# Mutational analysis of a nanobody against a bacterial DUF4253 domain-containing protein

The site on this bacterial DUF4253 domain-containing protein poses a mixed chemical problem. Its largely helical surface sets methionines and aromatic rings among acidic and polar groups, so a binder must cover nonpolar side chains without leaving their polar neighbours stripped of water and unpaired. All structures, and all judgements of whether a mutation strengthens, weakens or maintains binding, are computed rather than measured.

Target sequence: MINLEVIKHYQTNGINCDVTTKDVINKLQDWDRRFGVTISDVEHDQVTVYFQTLPDNLQELAIEIYDFCPDVIDQGYGCMDDMLSMMSESSQEINEEIRALLEGVDMDNPDFGLQILANVLKIEQKVSLWWD

Starting nanobody sequence: QVQLVESGGGLVQAGGSLRLSCAASGSNSSYSLMGWYRQAPGKQRELVAAIWRGGFIIYADSVKGRFTLSRDNAKNTVYLQMNSLKPEDTAVYYCNVVKEDQYWGQGTQVTVSS

Co-folded model of the target and the binder:
């Protein structure tokens, strides 16, 4: 069973997004049962989650993460188009790390951020959560 | 309103180091993307480095291995450590942050002499 005393100590939550500390604890316990998780970088409004195993359908997990923590997309991977546009305007080429994140991603799809998150889960087996 | 305060620029000899910082002030507590662009005279503004809140970092190929970007989310501050500076790095460096819109600093001059 995952030890969540650090979450209780910091009262980690996303109250501005209607996510309580109890909601955080319940979600982490659910993910631990399903995937095996450890956590790091715990503060009042953030936590990083490491997955020991991943489901076959990473898009479904990405959607679950988005529903729980919208900022991962809305303030994170959903902003990748702005960066790519600026690099293109400056004639800068994307590097290997960015190419790996964009593999199979349709940047014209409004849900491209979820597709990128699925690739991040595959490559890194972790996600950093924050509520702003 | 958002105000960006850049600091740390200046004159340095080739091979030297500088550390730029950019503090975002205003009502907002965090930004999804923070980074640095630069513009040399007669050239287009180019991306130097950018970091997402989750810690994902991108570097321009011309600075990779020499520059290190980091952020302090509690202070809404981004730092650019510039090592092994070359005369080609001479430019005005601009801080950029993205939330819903983009916000730009006024720029800080970095001059690398041979």
């Amino acid at each position: 069973m995952i030890n969540l005393e650090v979450i209780k100590h910091y009262q980690t939550n996303g109250i501005n997004c209607d996510v309580t500390t109890k909601d955080v604890i319940n979600k982490l316990q659910d993910w631990d049962r399903r995937f095996g998780v450890t956590i790091s970088d715990v503060e009042h409004d953030q936590v990083t989650v490491y997955f020991q195993t991943l489901p076959d359908n990473l898009q479904e997990l990405a959607i679950e993460i988005y529903d729980f923590c919208p900022d991962v997309i809305d303030q994170g991977y959903g902003c990748m188009d702005d960066m790519l546009s600026m690099m293109s305007e400056s004639s800068q080429e994307i590097n290997e790390e960015i190419r790996a994140l964009l593999e199979g991603v349709d940047m014209d799809n409004p849900d491209f951020g979820l597709q990128i998150l699925a690739n991040v889960l595959k490559i890194e087996q972790k996600v950093s959560l924050w509520w702003d | 309103q958002v105000q960006l305060v850049e600091s740390g620029g200046g004159l340095v000899q080739a091979g030297g180091s500088l550390r730029l910082s950019c503090a975002a002030s205003g009502s907002n507590s965090s930004y999804s993307l923070m980074g640095w662009y630069r513009q040399a005279p007669g050239k287009q503004r180019e991306l130097v480095a950018a970091i997402w809140r989750g810690g994902f970092i991108i570097y321009a190929d011309s600075v990779k291995g020499r520059f290190t970007l980091s952020r302090d989310n509690a202070k809404n501050t981004v730092y650019l450590q510039m090592n092994s500076l070359k005369p080609e790095d001479t430019a005005v460096y601009y801080c950029n942050v993205v939330k819903e819109d983009q916000y730009w600093g006024q720029g800080t001059q970095v001059t690398v002499s041979s």

Numbering is sequential along each chain and follows no antibody scheme. Residues belong to the nanobody unless assigned to the target.

In the starting model, Leu33, Leu47, Trp52 and Ile58 surround target Met83, while Tyr37 and Gln102 meet target Met86. Each variant is made from, and compared with, the reference: the best design up to that point.

## 1. Val98 to Ile

This CDR3 mutation is predicted to leave binding about the same. Valine only grazes target Asp82, whereas isoleucine rests against target Asp82 and Met86. Asn96 also reaches that methionine, but Ser32 loses its hydrogen bond to the target Gln75 backbone. The gains and the loss may cancel, and the reference stands.

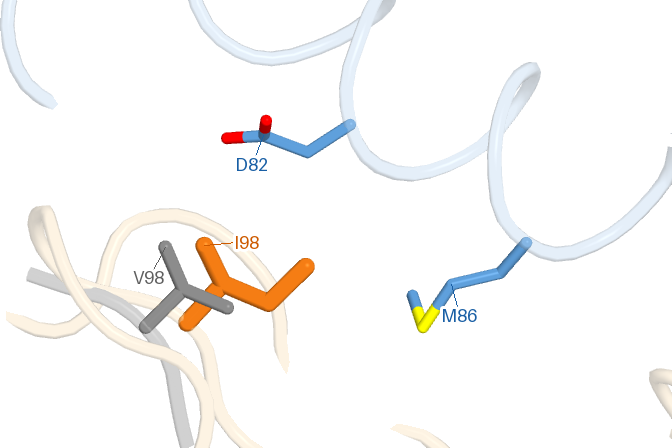
Val98 to Ile, with the old side chain in gray, the new one in orange, and target Asp82 and Met86 in blue. Here and below, any dashes link polar atoms that lie close in one sampled model; a bond that most other predictions lack is treated as absent in the text.

## 2. Lys99 to Ser

Shortening this CDR3 side chain is expected to preserve affinity. Both lysine and serine make only marginal contact with target Gln75, which suggests that the charge contributes little in this design. The mutation is not kept.

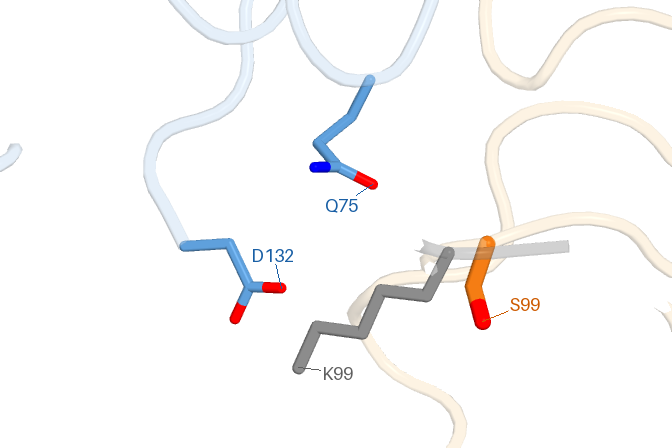
Lys99 to Ser beside target Gln75 and Asp132.

## 3. Ser32 to Met and Val98 to Asn

With these CDR1 and CDR3 mutations, the variant is about as likely to bind, by the model. Met32 trades serine's hydrogen bond to the target Gln75 backbone for wider packing that takes in target Gly76 and Trp130. Asn98 stays peripheral, and Lys99 gains a salt bridge to target Asp132. The exchange appears even, and neither mutation is retained.

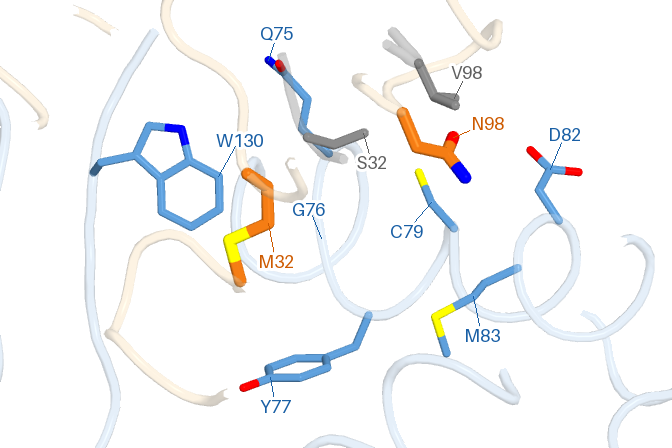
Ser32 to Met and Val98 to Asn, with target Gln75, Gly76, Cys79, Asp82 and Trp130.

## 4. Phe56 to Arg

This CDR2 mutation is predicted to impair binding and is dropped. Phenylalanine lies against target Leu101, but the arginine variant cannot be placed reliably, so its contacts are unknown. A plausible cause is the cost of bringing a charge onto a nonpolar patch.

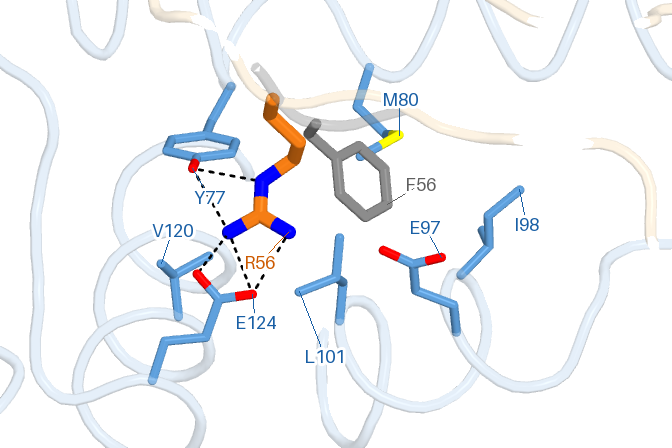
Phe56 to Arg near target Tyr77, Met80, Leu101 and Glu124.

## 5. Ala50 to Ser and Gly54 to Ile

Together these CDR2 mutations are expected to have little effect on affinity. Ile54 adds packing against target Gly76, Tyr77 and Trp130, while Ser50 gives up alanine's faint contact with target Met83. Ser32 loses its hydrogen bond and Leu47 leaves target Met87, perhaps offsetting the gain. The reference is unchanged.

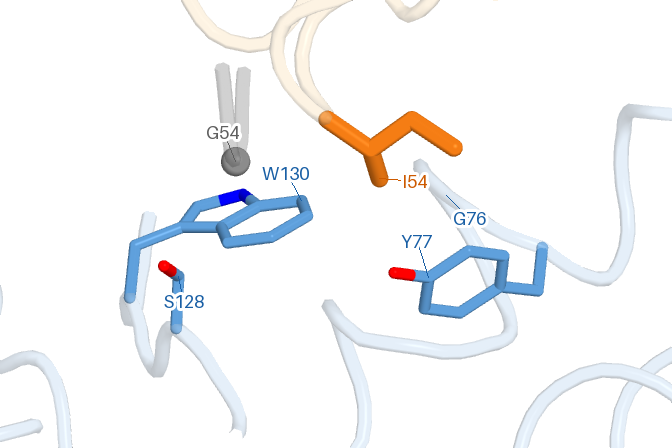
Gly54 to Ile with target Gly76, Tyr77, Ser128 and Trp130.

## 6. Ser30 to Asp and Val98 to Ala

This pair, in CDR1 and CDR3, makes the nanobody less likely to bind, by the model, and is discarded. Ser30 and Val98 originally skim target Asp132 and Asp82, respectively, and the variant yields no dependable complex. Repulsion between Asp30 and target Asp132 is possible, but cannot be separated from the loss of bulk at position 98.

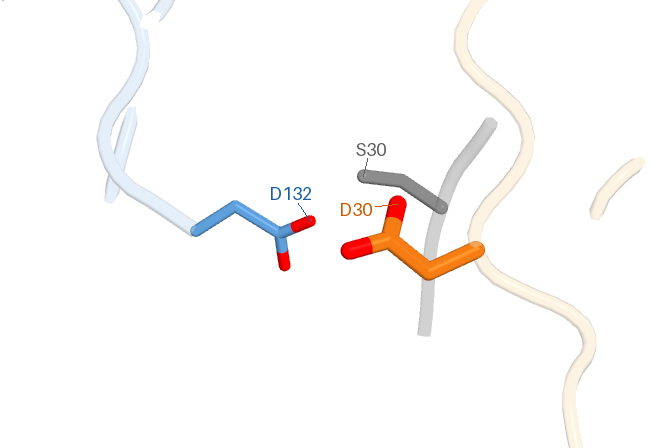
Ser30 to Asp beside target Asp132.

## 7. Ser32 to Leu and Tyr59 to Trp

These CDR1 and CDR2 mutations are expected to reduce affinity and are not kept. Leucine lacks serine's hydrogen-bonding hydroxyl, and tryptophan enlarges a residue that only brushes target Asn95. The variant's binding geometry is uncertain. Because variant 3 tolerates methionine at position 32, losing the hydroxyl is unlikely to be the whole explanation.

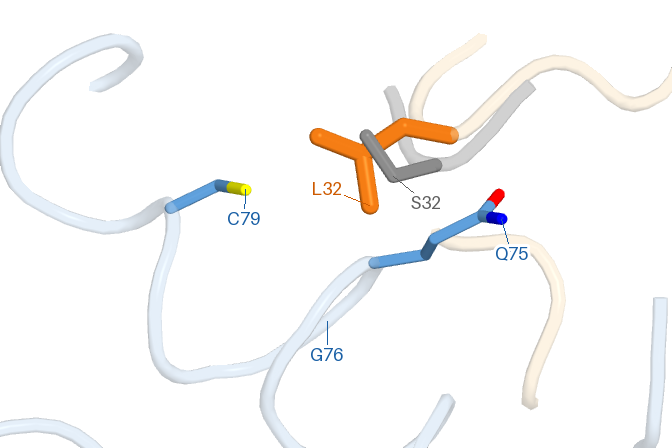
Ser32 to Leu with target Gln75, Gly76 and Cys79.

## 8. Trp52 to Phe and Phe56 to Leu

This CDR2 pair is predicted to improve binding greatly. Trp52 donates a hydrogen bond to the target Gly76 backbone and lies against target Met80 and Met83. Phe52 gives up that bond and settles on target Tyr77 and Met80, while Leu56 keeps the contact with target Leu101 and reaches the same tyrosine.

Elsewhere, Ser32 meets target Cys79, Arg53 forms a salt bridge with target Asp132, and Asp61 hydrogen-bonds to target Asn95. Smaller side chains that remain hydrophobic may let the loop seat more closely, although neither mutation can be credited alone. This variant becomes the reference.

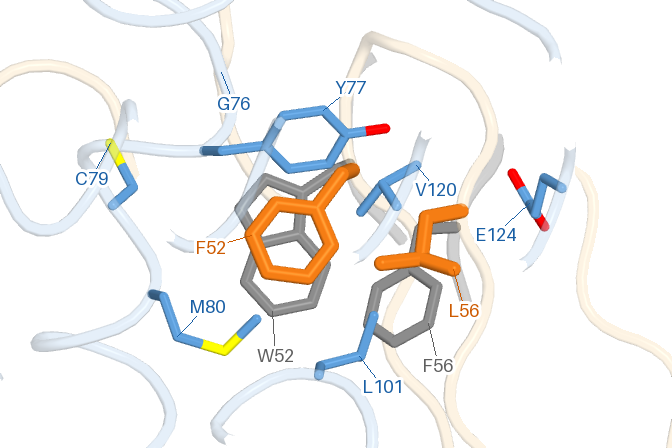
Trp52 to Phe and Phe56 to Leu, with target Gly76, Tyr77, Met80 and Leu101.

## 9. Ser29 to Asn, Ser30 to Ala and Leu33 to His

These CDR1 mutations are expected to reduce affinity and are set aside. Positions 29 and 30 hardly engage the target before or after. Leu33 sits against target Met83, which the more polar histidine only skims, and Phe52 loses target Tyr77. Weaker nonpolar packing is a likely contributor.

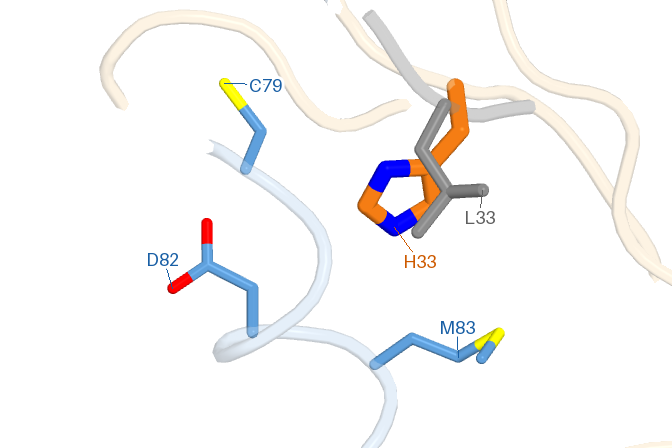
Leu33 to His near target Cys79, Asp82 and Met83.

## 10. Tyr59 to Phe, Val98 to Ile and Gln102 to Asn

With these conservative CDR2 and CDR3 mutations, the variant is more likely to bind, by the model. Position 59 keeps its backbone hydrogen bond to target Asn95, and position 102 still meets target Met86. Ile98 touches target Cys79 and Asp82 more lightly than valine does in the reference, and the Arg53 salt bridge disappears. The contacts do not explain the gain. All three mutations pass into the reference.

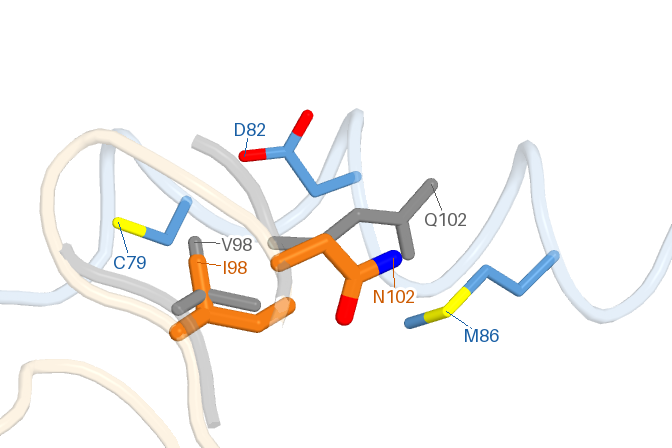
Val98 to Ile and Gln102 to Asn, with target Cys79, Asp82 and Met86.

## 11. Leu33 to Tyr, Arg53 to Gln and Ile58 to Met

This CDR1 and CDR2 combination is predicted to impair binding severely and is rejected. Tyr33 still meets target Met83, and Gln53 still lies on target Trp130. However, Met58 lacks isoleucine's contact with target Leu101, and the Gly54 backbone loses a hydrogen bond to target Ser128. CDR2 may fit less well, but no single cause is isolated.

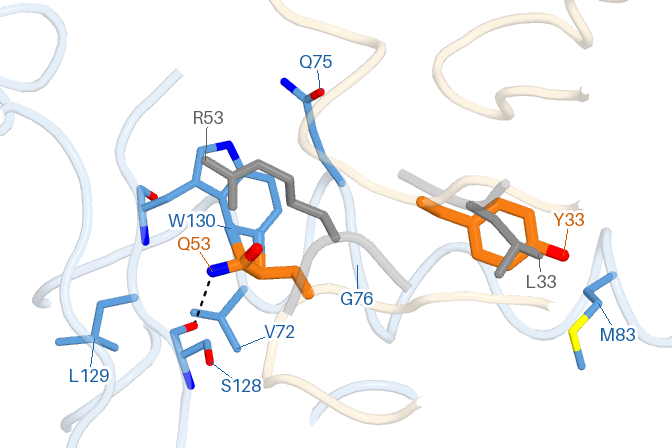
Arg53 to Gln and Leu33 to Tyr, with target Gln75, Met83, Ser128 and Trp130.

## 12. Ser32 to Thr, Arg53 to His and Ile98 to Leu

These mutations, one in each CDR, are expected to reduce affinity sharply. Thr32 keeps serine's contacts and adds a further hydrogen bond to target Gln75. His53 stays on target Trp130, and Leu98 remains marginal. The contacts offer no clear explanation, although losing arginine's reach and charge may matter. The reference stands.

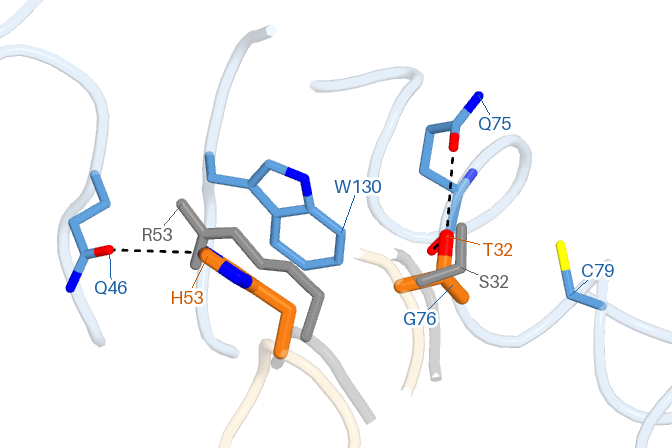
Ser32 to Thr and Arg53 to His, with target Gln75, Gly76, Cys79 and Trp130.

## 13. Phe52 to Arg and Asn96 to Arg

These CDR2 and CDR3 mutations leave the nanobody less likely to bind, by the model, and are dropped. Arg52 hydrogen-bonds to the backbone of target Gln75 and Cys79 and forms a salt bridge with target Asp82, but abandons phenylalanine's packing against target Tyr77 and Met80. Arg96 largely loses asparagine's contact with target Met86, and the nanobody shifts position. The new polar bonds apparently do not repay the lost packing.

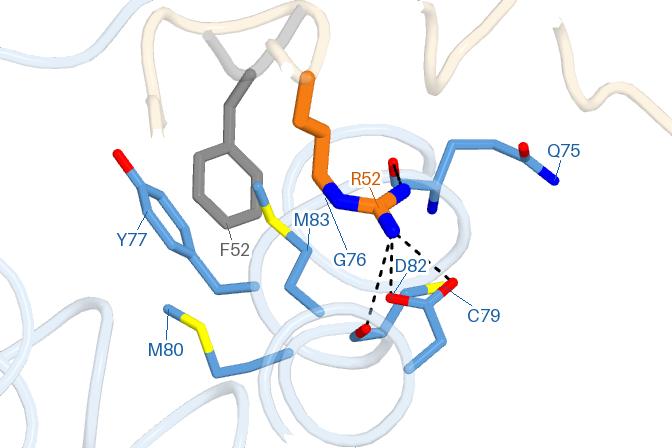
Phe52 to Arg with target Gln75, Tyr77, Cys79, Met80 and Asp82.

## 14. Ser30 to Ile

This CDR1 mutation is expected to enhance affinity. Serine brushes target Gln75 and Asp132, and isoleucine only the former, so direct contact does not account for the gain. The effect may be indirect: Arg53 regains its salt bridge to target Asp132, Phe52 reaches target Cys79, and Lys99 settles against target Gln75, although Asn102 leaves target Met86. Ile30 joins the reference.

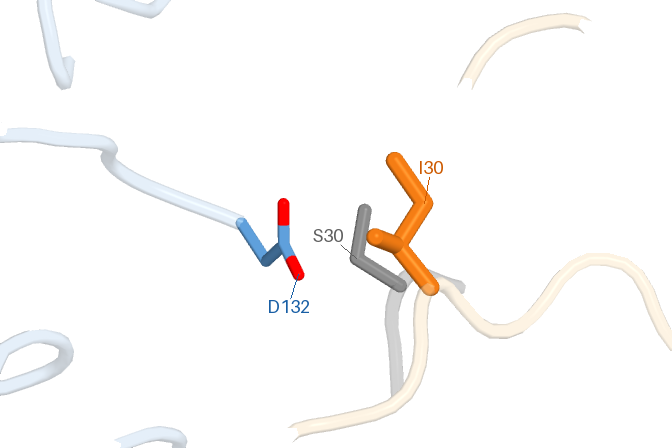
Ser30 to Ile beside target Asp132.

## 15. Ile30 to Val and Arg53 to Gln

This CDR1 and CDR2 pair is predicted to impair binding greatly and is not kept. Gln53 stays against target Trp130 but lacks arginine's hydrogen bond to target Gln75 and salt bridge to target Asp132. Val30 makes no consistent contact, and Ser32 disengages from target Gln75 and Cys79. The lost polar links are a plausible cause, though valine may contribute.

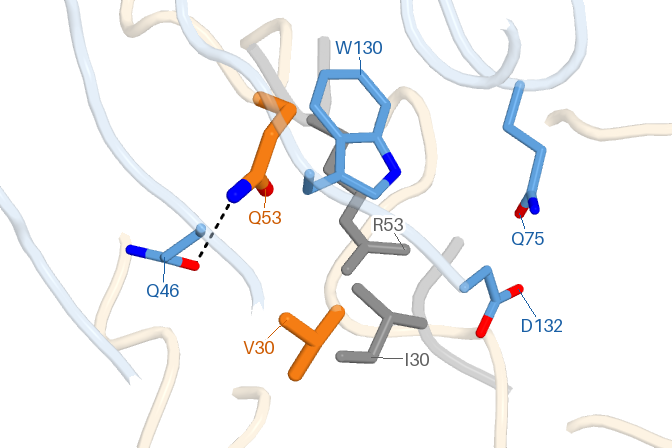
Arg53 to Gln and Ile30 to Val, with target Gln46, Gln75, Trp130 and Asp132.

## 16. Ile30 to Arg

With arginine at this CDR1 position, the variant is far less likely to bind, by the model. Arg30 gains a salt bridge to target Asp45, but packing is lost between Ser32 and target Cys79, Leu47 and target Met83, and Phe52 and target Gly76. The outlying ion pair may draw the nanobody away from its central contacts. Isoleucine stays.

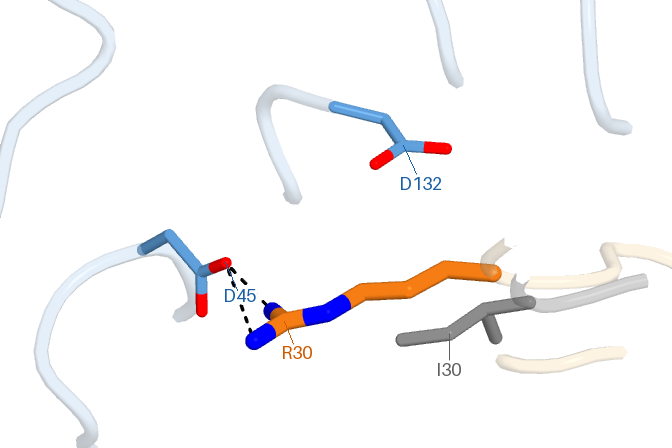
Ile30 to Arg near target Asp45 and Asp132.

## 17. Leu33 to Phe and Phe59 to Tyr

These CDR1 and CDR2 mutations are expected to reduce affinity greatly and are discarded. Position 33 still meets target Met83, and the backbone at 59 still bonds to target Asn95, but Phe52 loses target Gly76 and Cys79. A ring at 33 may crowd Phe52, although the restored tyrosine could also play a part.

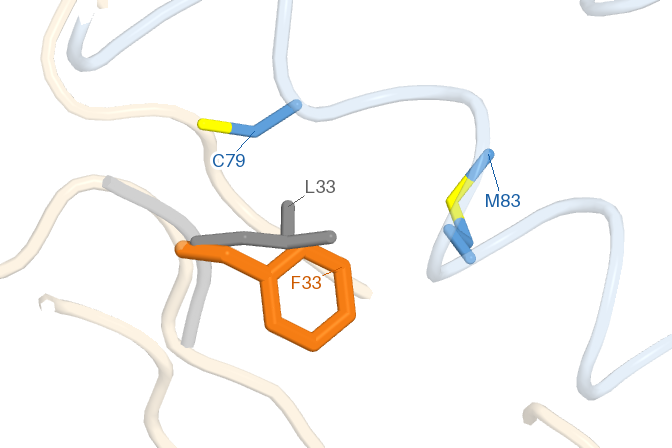
Leu33 to Phe with target Cys79 and Met83.

## 18. Arg53 to Ile

This CDR2 mutation is predicted to impair binding severely. Isoleucine preserves the packing against target Trp130 but can form neither the hydrogen bond to target Gln75 nor the salt bridge to target Asp132. Ser32 and Phe52 also lose packing. This isolated change suggests that covering the tryptophan is not enough, and that arginine's long, charged side chain helps seat the loops. The reference keeps Arg53.

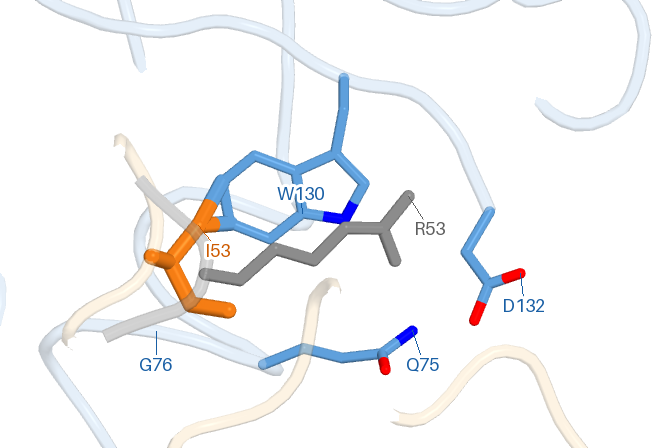
Arg53 to Ile with target Gln75, Gly76, Trp130 and Asp132.

## Final design

The best design is variant 14, which carries Ser30 to Ile, Trp52 to Phe, Phe56 to Leu, Tyr59 to Phe, Val98 to Ile and Gln102 to Asn. It is predicted to bind far better than the starting nanobody, and its interface is modelled with confidence.

Final nanobody sequence: QVQLVESGGGLVQAGGSLRLSCAASGSNSIYSLMGWYRQAPGKQRELVAAIFRGGLIIFADSVKGRFTLSRDNAKNTVYLQMNSLKPEDTAVYYCNVIKEDNYWGQGTQVTVSS

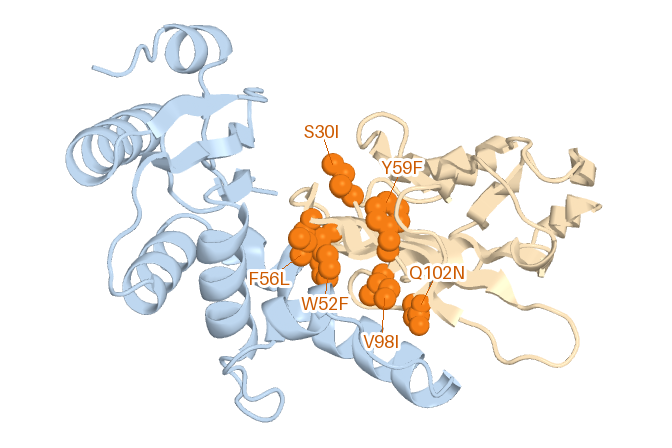
The final complex, with the target in pale blue, the nanobody in pale orange, and side chains that differ from the start as orange spheres.

## What the target wants from a binder

The predictions favor moderately sized hydrophobic side chains over the target's nonpolar patch. Phe52 and Leu56, introduced together, cover target Tyr77, Met80 and Leu101, while Leu33 and Ile58 meet target Met83. The framework shares this work, with Leu47 against target Met83 and Met87, and Tyr37 and Trp104 against target Met86.

Around that patch, the predictions favor arginine at 53, where it spans target Gln75, Trp130 and Asp132. Every variant that replaces it fares far worse, although variant 10 improves without its salt bridge. Ser32 bonds to target Gln75, Asp61 to target Asn95, and Lys64 to target Glu97. Isoleucine is preferred at 30, apparently for indirect reasons, and Phe59, Ile98 and Asn102 are supported only as a group.

The predictions disfavor arginine at 30 or 56. Arginine at 52 and rings at 33 also look unfavorable, though they appear only alongside other mutations. Despite the site's acidic residues, the models argue against adding a salt bridge at the expense of the central hydrophobic packing.